# Shaping a nanobody interface on TagF

The nanobody in this example covers a mixed surface of TagF, a type VI secretion system-associated protein from Betaproteobacteria. Helices supply leucines and charged side chains, while neighbouring strands and loops add valines, prolines and a tyrosine.

Target sequence: MLPGESAPGWYGKLPALGDFASRRLPQGFVAAWDGWLQRGLAYSQEHLGAAWLDSFLTAPVWRFVLGERTLDTGAWAGIVLPSVDRVGRYFPLTLCAPLPAFSPTAATLGALTRWTAALEDVARAGLDPLATVDSFDASLAGCPAPLLPATPPSALGDALLRGDAFVRLSGGDGAGLPVVAGDAASHLGAALFAPYTLWWCSGDAGAADGFACHGMPSAAVFARMLQYAPGQA

Starting nanobody: QVQLVESGGGLVQAGGSLRLSCAASGSIFFTFGPGWYRQAPGKQRELVATIEIDGSTEYADSVKGRFTISRDNAKNTVYLQMNSLKPEDTAVYYCRHFALYDGRIQKYWGQGTQVTVSS

Predicted structure:
């Protein structure tokens, strides 16, 4: 693993397991994420009734980016998909990694789209009935999140977000205005995205088929995510 | 591959009873999420009943109190007991299971069994 790369963790159920498991995820993140999952599952079970099981088990693999002020104090990216344990009890499987402060650009989203596609392949192998937890975990650890550009601090970016009437521009280490402006743009992108989450499915050859929410999806949005039919434009 | 074989359909008078069976065989991996669906002529296929591994059940409103889903895990078989049958219950009845195949949860259907309720 290269310096700065993050080995993904996972949470949920696998066919090889008789119970929940988690690897390489902080306990606080797992608690918050599980709370969100449980609320969405409970709401969808109530509102979909007899249709719930088919909806859950045939739901697509959702790819996601969580802004740093949504679920936890950091940004995250990964996938979540329907799964089942050794005895046939249903629960989502999540594969994810922490991110640095995230600014949504063609480059960052392109890298995350390729990485989440690789995560989907790892998840598919883990759902093989003959797979072991150890082989799944080793494959996942070998699929680190991409190195994304750092989002440097920017006094200009902060001033613009505050709406300051006057901003004195100074390059701290002698940096020129183009560098100062570039740092501000990255800073603004990360700051504006921070309270949002982004969700999309693998489907039409990289078409933008997804959504963004302020905060985590509501329980009603979660229920619609279960019934989403990929490729339905 | 998973194969689902339904039996127990037929012709019955209104008010009568039938018991449908669905035996799952094939794949070395277990199936899960069994349920019964039906499709009347000119209508969409609709859910009738499901049963979970813990024994909990769900039913369509139109069959509650008249139909009972059950299973025998030793025989890998799911049943639908249909009592107080009405002409409106006339349909082809399909068994549905899920199984893991090619790294995905996939839905499997039986061939269907005809149930005809005469008035």
């Amino acid at each position: 693993m290269l310096p700065g790369e993050s080995a993904p963790g996972w949470y949920g159920k696998l066919p090889a397991l008789g119970d929940f498991a988690s690897r390489r995820l902080p306990q606080g993140f797992v608690a918050a994420w599980d709370g969100w999952l449980q609320r969405g599952l409970a709401y969808s079970q109530e509102h979909l009734g007899a249709a719930w099981l088919d909806s859950f088990l045939t739901a697509p693999v959702w790819r996601f980016v969580l802004g740093e002020r949504t679920l936890d104090t950091g940004a995250w990216a990964g996938i979540v998909l329907p799964s089942v344990d050794r005895v046939g009890r249903y629960f989502p499987l999540t594969l994810c990694a922490p991110l640095p402060a995230f600014s949504p650009t063609a480059a960052t989203l392109g890298a995350l789209t390729r990485w989440t596609a690789a995560l989907e392949d790892v998840a598919r192998a883990g759902l093989d009935p003959l797979a072991t937890v150890d082989s799944f975990d080793a494959s996942l650890a070998g699929c680190p999140a991409p190195l994304l550009p750092a989002t440097p601090p920017s006094a200009l970016g902060d001033a613009l977000l505050r709406g300051d009437a006057f901003v004195r521009l100074s390059g701290g280490d002698g940096a020129g205005l183009p560098v100062v402006a570039g740092d501000a743009a990255s800073h603004l992108g990360a700051a504006l995205f921070a309270p949002y989450t982004l969700w999309w499915c693998s489907g039409d050859a990289g078409a933008a088929d997804g959504f963004a929410c302020h905060g985590m999806p509501s329980a009603a949005v979660f229920a619609r995510m279960l019934q989403y039919a990929p490729g339905q434009a | 591959q998973v194969q689902l074989v339904e039996s127990g359909g037929g012709l019955v008078q209104a008010g009568g009873s039938l018991r449908l069976s669905c035996a799952a065989s094939g794949s070395i991996f277990f199936t899960f999420g069994p349920g019964w669906y039906r499709q009347a002529p000119g209508k969409q296929r609709e859910l009738v009943a499901t049963i979970e591994i813990d024994g909990s059940t769900e039913y369509a409103d139109s069959v509650k109190g008249r139909f009972t889903i059950s299973r025998d895990n030793a025989k890998n078989t799911v049943y639908l007991q249909m009592n107080s049958l009405k002409p409106e219950d006339t349909a082809v009845y399909y068994c549905r299971h899920f199984a893991l195949y090619d790294g995905r949860i996939q839905k499997y259907w039986g061939q269907g069994t005809q149930v005809t309720v005469s008035s």

All structures and binding outcomes here are computed, and none is measured. Numbering runs sequentially along each chain, without an antibody scheme.

At the start, the binder's first recognition loop, CDR1, sets F32 against target L57, V84 and Y90. In CDR2, E52 hydrogen-bonds to target Y90. In CDR3, F98 and I105 meet target L57, while R96 and K107 form salt bridges with target D54. Each step applies script-chosen mutations to the best binder so far, called the current lead.

## Step 1: F30I, G33N, I105F

With F30I, G33N and I105F in place, the binder is predicted to bind better. F105 keeps isoleucine's contacts with target L57, P82 and S83 and adds V84, suggesting that the ring fills this largely nonpolar patch more completely. Binder residue 30 shifts from target R86 and G88 to P129, and residue 33 trades a backbone hydrogen bond to target Y90 for contact with target L53.

Elsewhere, the backbone of binder G103 gains a hydrogen bond to target R124, while binder Y37 loses one to target D54. No single mutation can be credited, and all three carry forward.

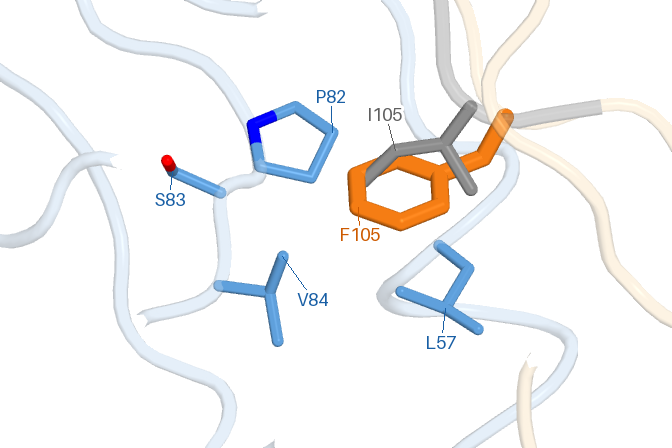
I105F beside target L57, P82, S83 and V84, with the old side chain gray, the new one orange and target residues blue. The close-ups each come from a single predicted structure, whose polar contacts are dashed; only those that persist from model to model count as bonds in the text.

## Step 2: I28L, I53L, R104V

Predicted affinity after I28L, I53L and R104V is about unchanged. Binder L53 reaches target V87, and V104 removes a positive charge near target R124, but binder G103 loses its hydrogen bond. These effects may cancel. The current lead stays.

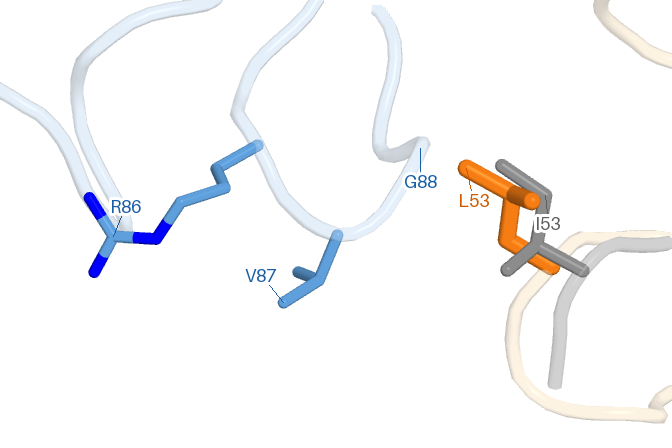
I53L beside target R86, V87 and G88.

## Step 3: I30T, N33V, F105D

Given I30T, N33V and F105D, the model expects greatly diminished binding and finds no reliable placement. Aspartate would put a charge where the ring meets target L57 and V84, a plausible cost, since burying a charge strips away its water. The variant is discarded.

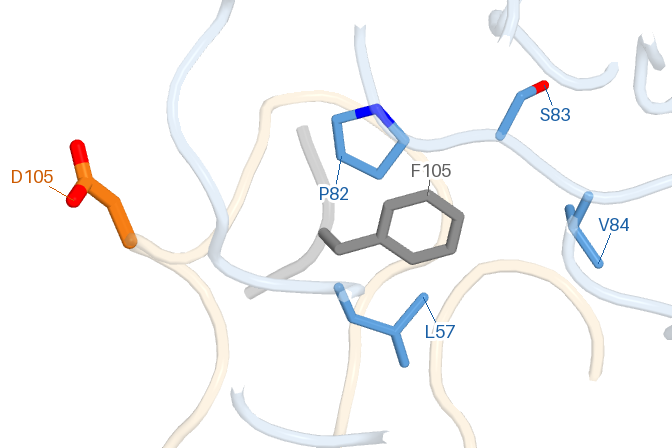
F105D laid onto the earlier pose, near target L57, P82, S83 and V84.

## Step 4: F32M, E52Q, R104Y, F105N

If F32M, E52Q, R104Y and F105N are made, the binder is predicted to bind far worse. It sits differently, with Y104 against target P60, C201 and P230. Q52 lacks the hydrogen bond to target Y90, and N105 bonds to the backbone of target L57 but leaves P82 through V84. Losing these anchors may explain the shift. The current lead stands.

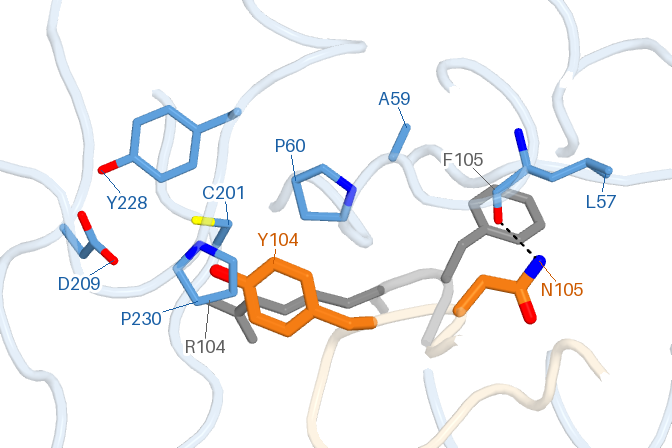
R104Y and F105N near target L57, P60, C201 and P230, with the old binder laid onto the new pose.

## Step 5: N33A, F98I, R104I

According to the structural model, N33A, F98I and R104I sharply decrease binding. All three positions keep their partners, so the contacts explain little. Binder G103 loses its hydrogen bond, but step 2 tolerates that. Perhaps I98 covers target D54 and L57 less fully than a ring does. None is kept.

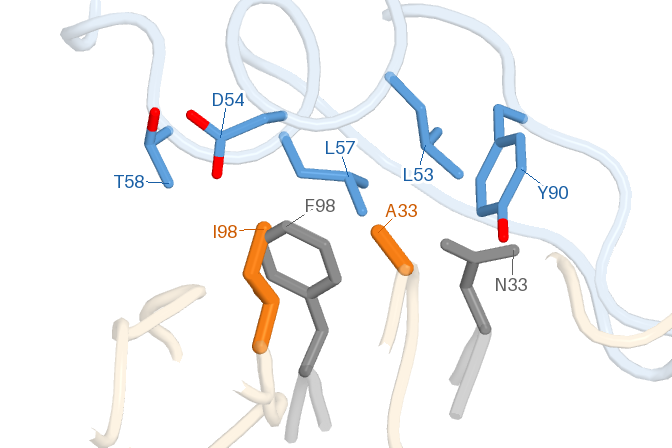
F98I and N33A beside target L53, D54 and L57.

## Step 6: F98Y, L100G, K107T

With F98Y, L100G and K107T, expected binding is much weaker, and no dependable pose emerges. Glycine removes the side chain resting on target L127, and threonine cannot form lysine's salt bridge to target D54. Either loss could matter, and the set is dropped.

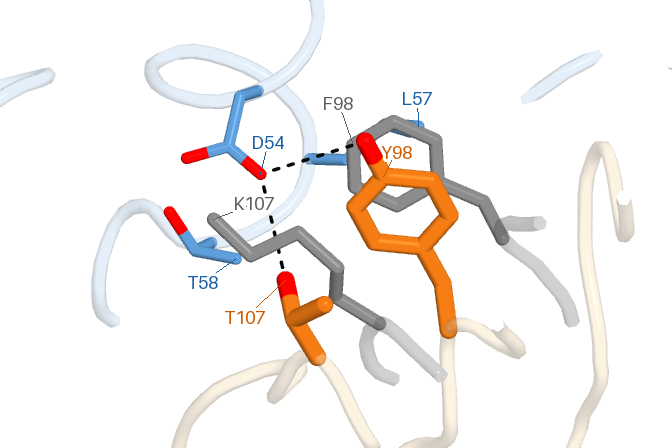
F98Y and K107T beside target D54, L57 and T58.

## Step 7: F32Y, I53T, R104P

Computed affinity after F32Y, I53T and R104P is roughly the same. Y32 preserves the contacts with target V84 and Y90, while T53 and P104 only graze the surface. Binder F105 gains contact with target Y90 as binder G103 loses its hydrogen bond. The current lead remains.

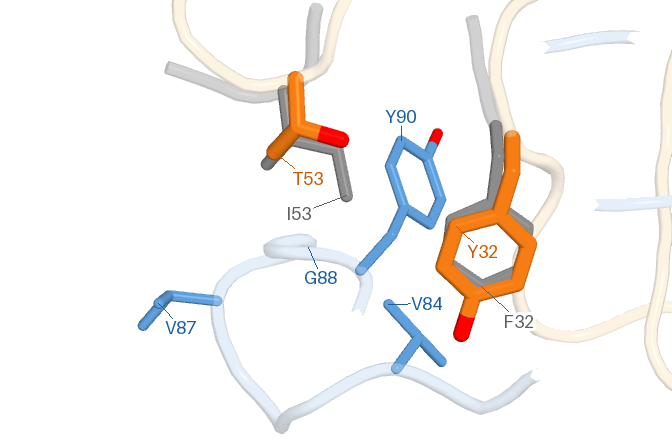
F32Y and I53T beside target V84, V87, G88 and Y90.

## Step 8: F32L, I53L, F98Y

Given F32L, I53L and F98Y, the model expects improved binding. Y98 retains contact with target D54 and L57, adds target L53 and hydrogen-bonds to that aspartate. Tyrosine seems suited to this boundary, offering a ring to the leucines and a hydroxyl to the carboxylate. Its poor showing in step 6 may therefore reflect its companions.

Binder L53 now lies against target V87 and G88, while L32 keeps target V84 but releases Y90. All three mutations enter the current lead.

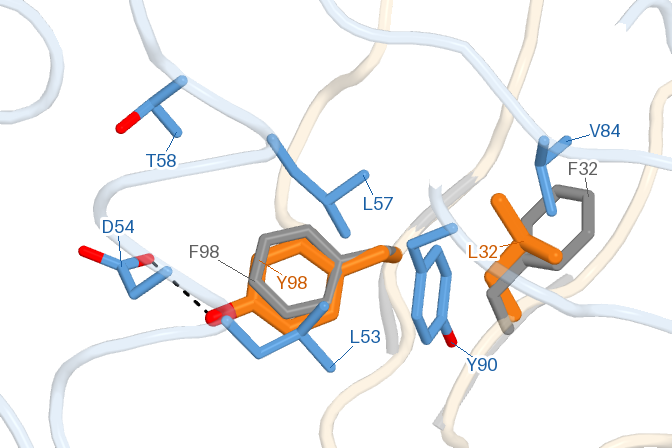
F98Y and F32L beside target L53, D54, L57, V84 and Y90.

## Step 9: I28F, E52W, F105I

If I28F, E52W and F105I are made, predicted binding is far worse, and the binder's placement becomes uncertain. Bulky tryptophan replaces the glutamate bonded to target Y90, and position 105 loses its ring. Because the starting design docks with I105, that reversion alone seems an incomplete explanation. The variant is set aside.

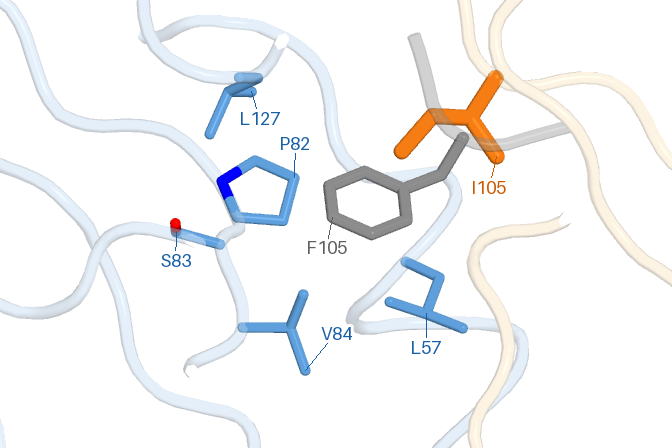
F105I laid onto the earlier pose, near target L57, P82 and V84.

## Step 10: I30M, N33Q, Q106R

In the structural model, I30M, N33Q and Q106R leave binding essentially unaffected. M30 exchanges target P129 for V84, Q33 still touches target L53, and R106 finds no lasting partner. New contacts from binder F29 to target P15 and D128 bring no evident net benefit. The current lead is retained.

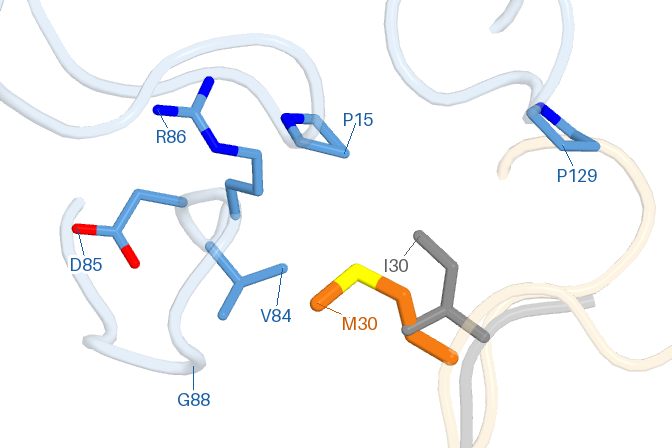
I30M beside target P15, V84 and P129.

## Step 11: I30M, N33Q, P34M, R104Y

With I30M, N33Q, P34M and R104Y in place, the binder is expected to bind better. Y104 rests against target R124 without arginine's repelling charge, and the hydrogen bond from binder G103 survives, unlike in steps 2 and 7. M30 meets target R86 and P129, and binder L100 adds target P15.

Comparison with step 10 points toward R104Y or P34M, although Q106R is also absent. M34 has no stable target contact but could reshape CDR1. This variant becomes the current lead.

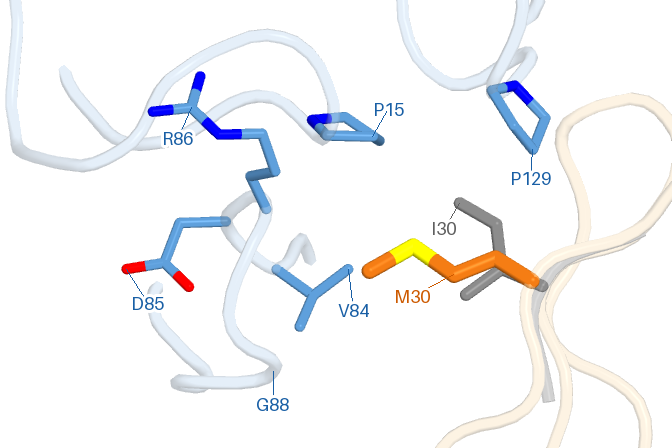
I30M beside target P15, R86 and P129.

## Step 12: T31P, T57A, Y101I

Modelled affinity after T31P, T57A and Y101I is about unchanged. None of these positions consistently touches TagF before or after, which probably explains their tolerance. Binder Q33 gains a backbone hydrogen bond to target Y90, but the current lead stays.

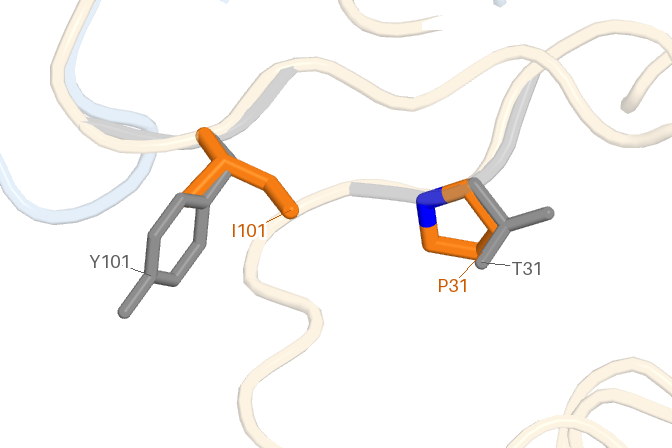
T31P and Y101I, with no target residue near enough to draw.

## Step 13: D54N, L100F, F105L

Given binder mutations D54N, L100F and F105L, the model expects much weaker binding and cannot settle on a pose. Phenylalanine may crowd target P15 and L127, while leucine may underfill the patch around target P82. Binder D54 only brushes target V87 beforehand. None carries forward.

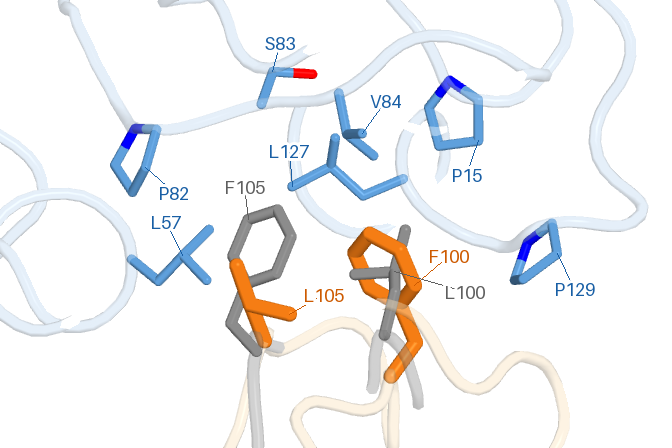
L100F and F105L beside target P15, L57, P82 and L127.

## Step 14: L53M, Y104L, F105W

If L53M, Y104L and F105W are made, the binder is predicted to bind worse. M53 and L104 keep their partners. W105 loses target S83 but reaches L127 and hydrogen-bonds to the P82 backbone. Meanwhile, binder G103 loses its bond to target R124, and binder L100 leaves target P15. The larger ring may gain contacts at its neighbours' expense. The current lead holds.

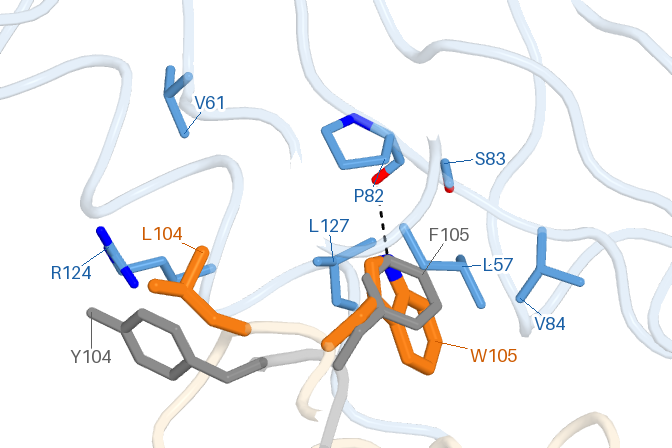
F105W and Y104L beside target L57, P82, R124 and L127.

## Step 15: I28T, Y98K, G103R, F105L

According to the model, I28T, Y98K, G103R and F105L greatly decrease binding, leaving no trustworthy pose. Both rings on target L57 disappear, and R103 would bring positive charge toward target R124. Lost packing and repulsion may both contribute. The set is rejected.

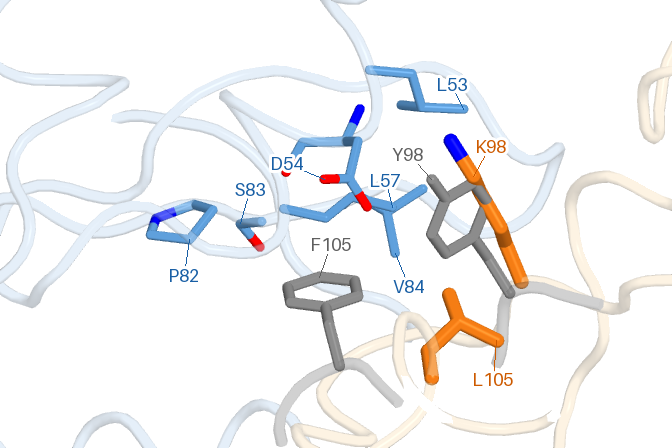
Y98K and F105L laid onto the earlier pose, near target D54, L57 and P82.

## Step 16: I28F, L100V, G103Y, F105E

With I28F, L100V, G103Y and F105E, predicted binding is far poorer, and the complex is ill defined. As in step 3, an acid would face a largely nonpolar patch. Shortening residue 100 and replacing the flexible glycine may also disturb CDR3. The current lead is unchanged.

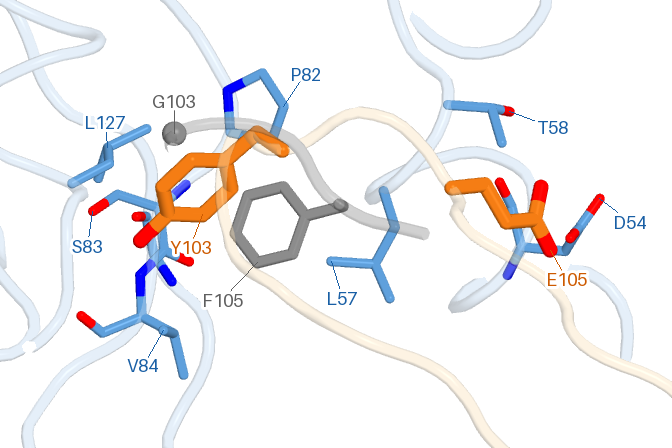
G103Y and F105E laid onto the earlier pose, near target L57, P82, V84 and L127.

## Step 17: L32I, L53G, L100T, K107I

Predicted affinity after L32I, L53G, L100T and K107I is greatly reduced. G53 and T100 only skim target V87 and L127, respectively, and I107 forfeits the salt bridge to target D54. Binder R96 takes up that bridge and I32 adds target Y90, apparently without making up the losses. These mutations are not kept.

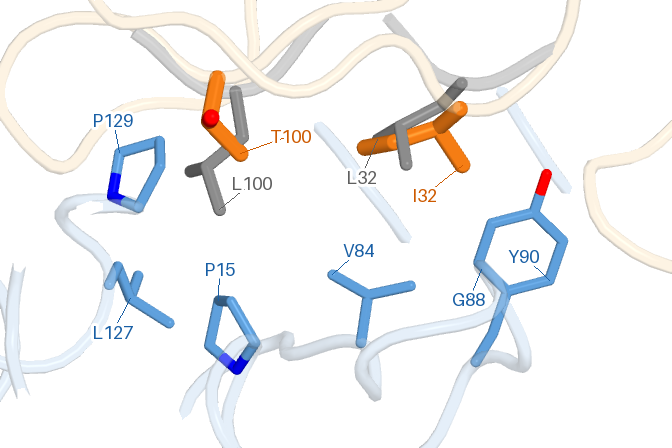
L32I and L100T beside target V84, Y90, L127 and P129.

## The final design and what TagF asks of a binder

The best design comes from step 11 and is predicted to bind far better than the start, with a confidently modelled interface. It carries F30M, F32L, G33Q, P34M, I53L, F98Y, R104Y and I105F.

Final sequence: QVQLVESGGGLVQAGGSLRLSCAASGSIFMTLQMGWYRQAPGKQRELVATIELDGSTEYADSVKGRFTISRDNAKNTVYLQMNSLKPEDTAVYYCRHYALYDGYFQKYWGQGTQVTVSS

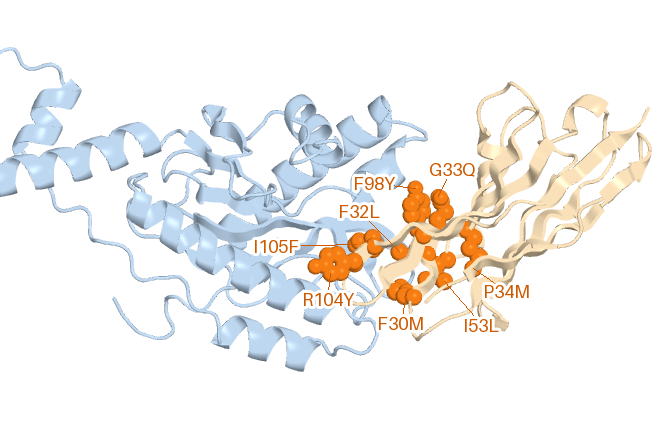
The final complex, with the target pale blue, the binder pale orange and side chains that differ from the start as orange spheres.

Because the mutations come in groups, preferences at single positions remain inferences. The predictions favor an interface carried by CDR3: phenylalanine at 105 against target L57 and P82 through V84, tyrosine at 98 and lysine at 107 engaging target D54, and leucine at 100 on target P15 and L127. Beside target R124, they favor glycine at 103 followed by an uncharged tyrosine.

The other loops add support, with glutamate at 52 bonding to target Y90, leucine at 53 covering target V87, and hydrophobic side chains at 30 and 32. Binder positions 31, 57 and 101 appear tolerant. The predictions disfavor designs that put charged, polar, aliphatic or oversized residues at 105, remove the ring at 98, resize the leucine at 100, or give up the polar partners at 52 and 107.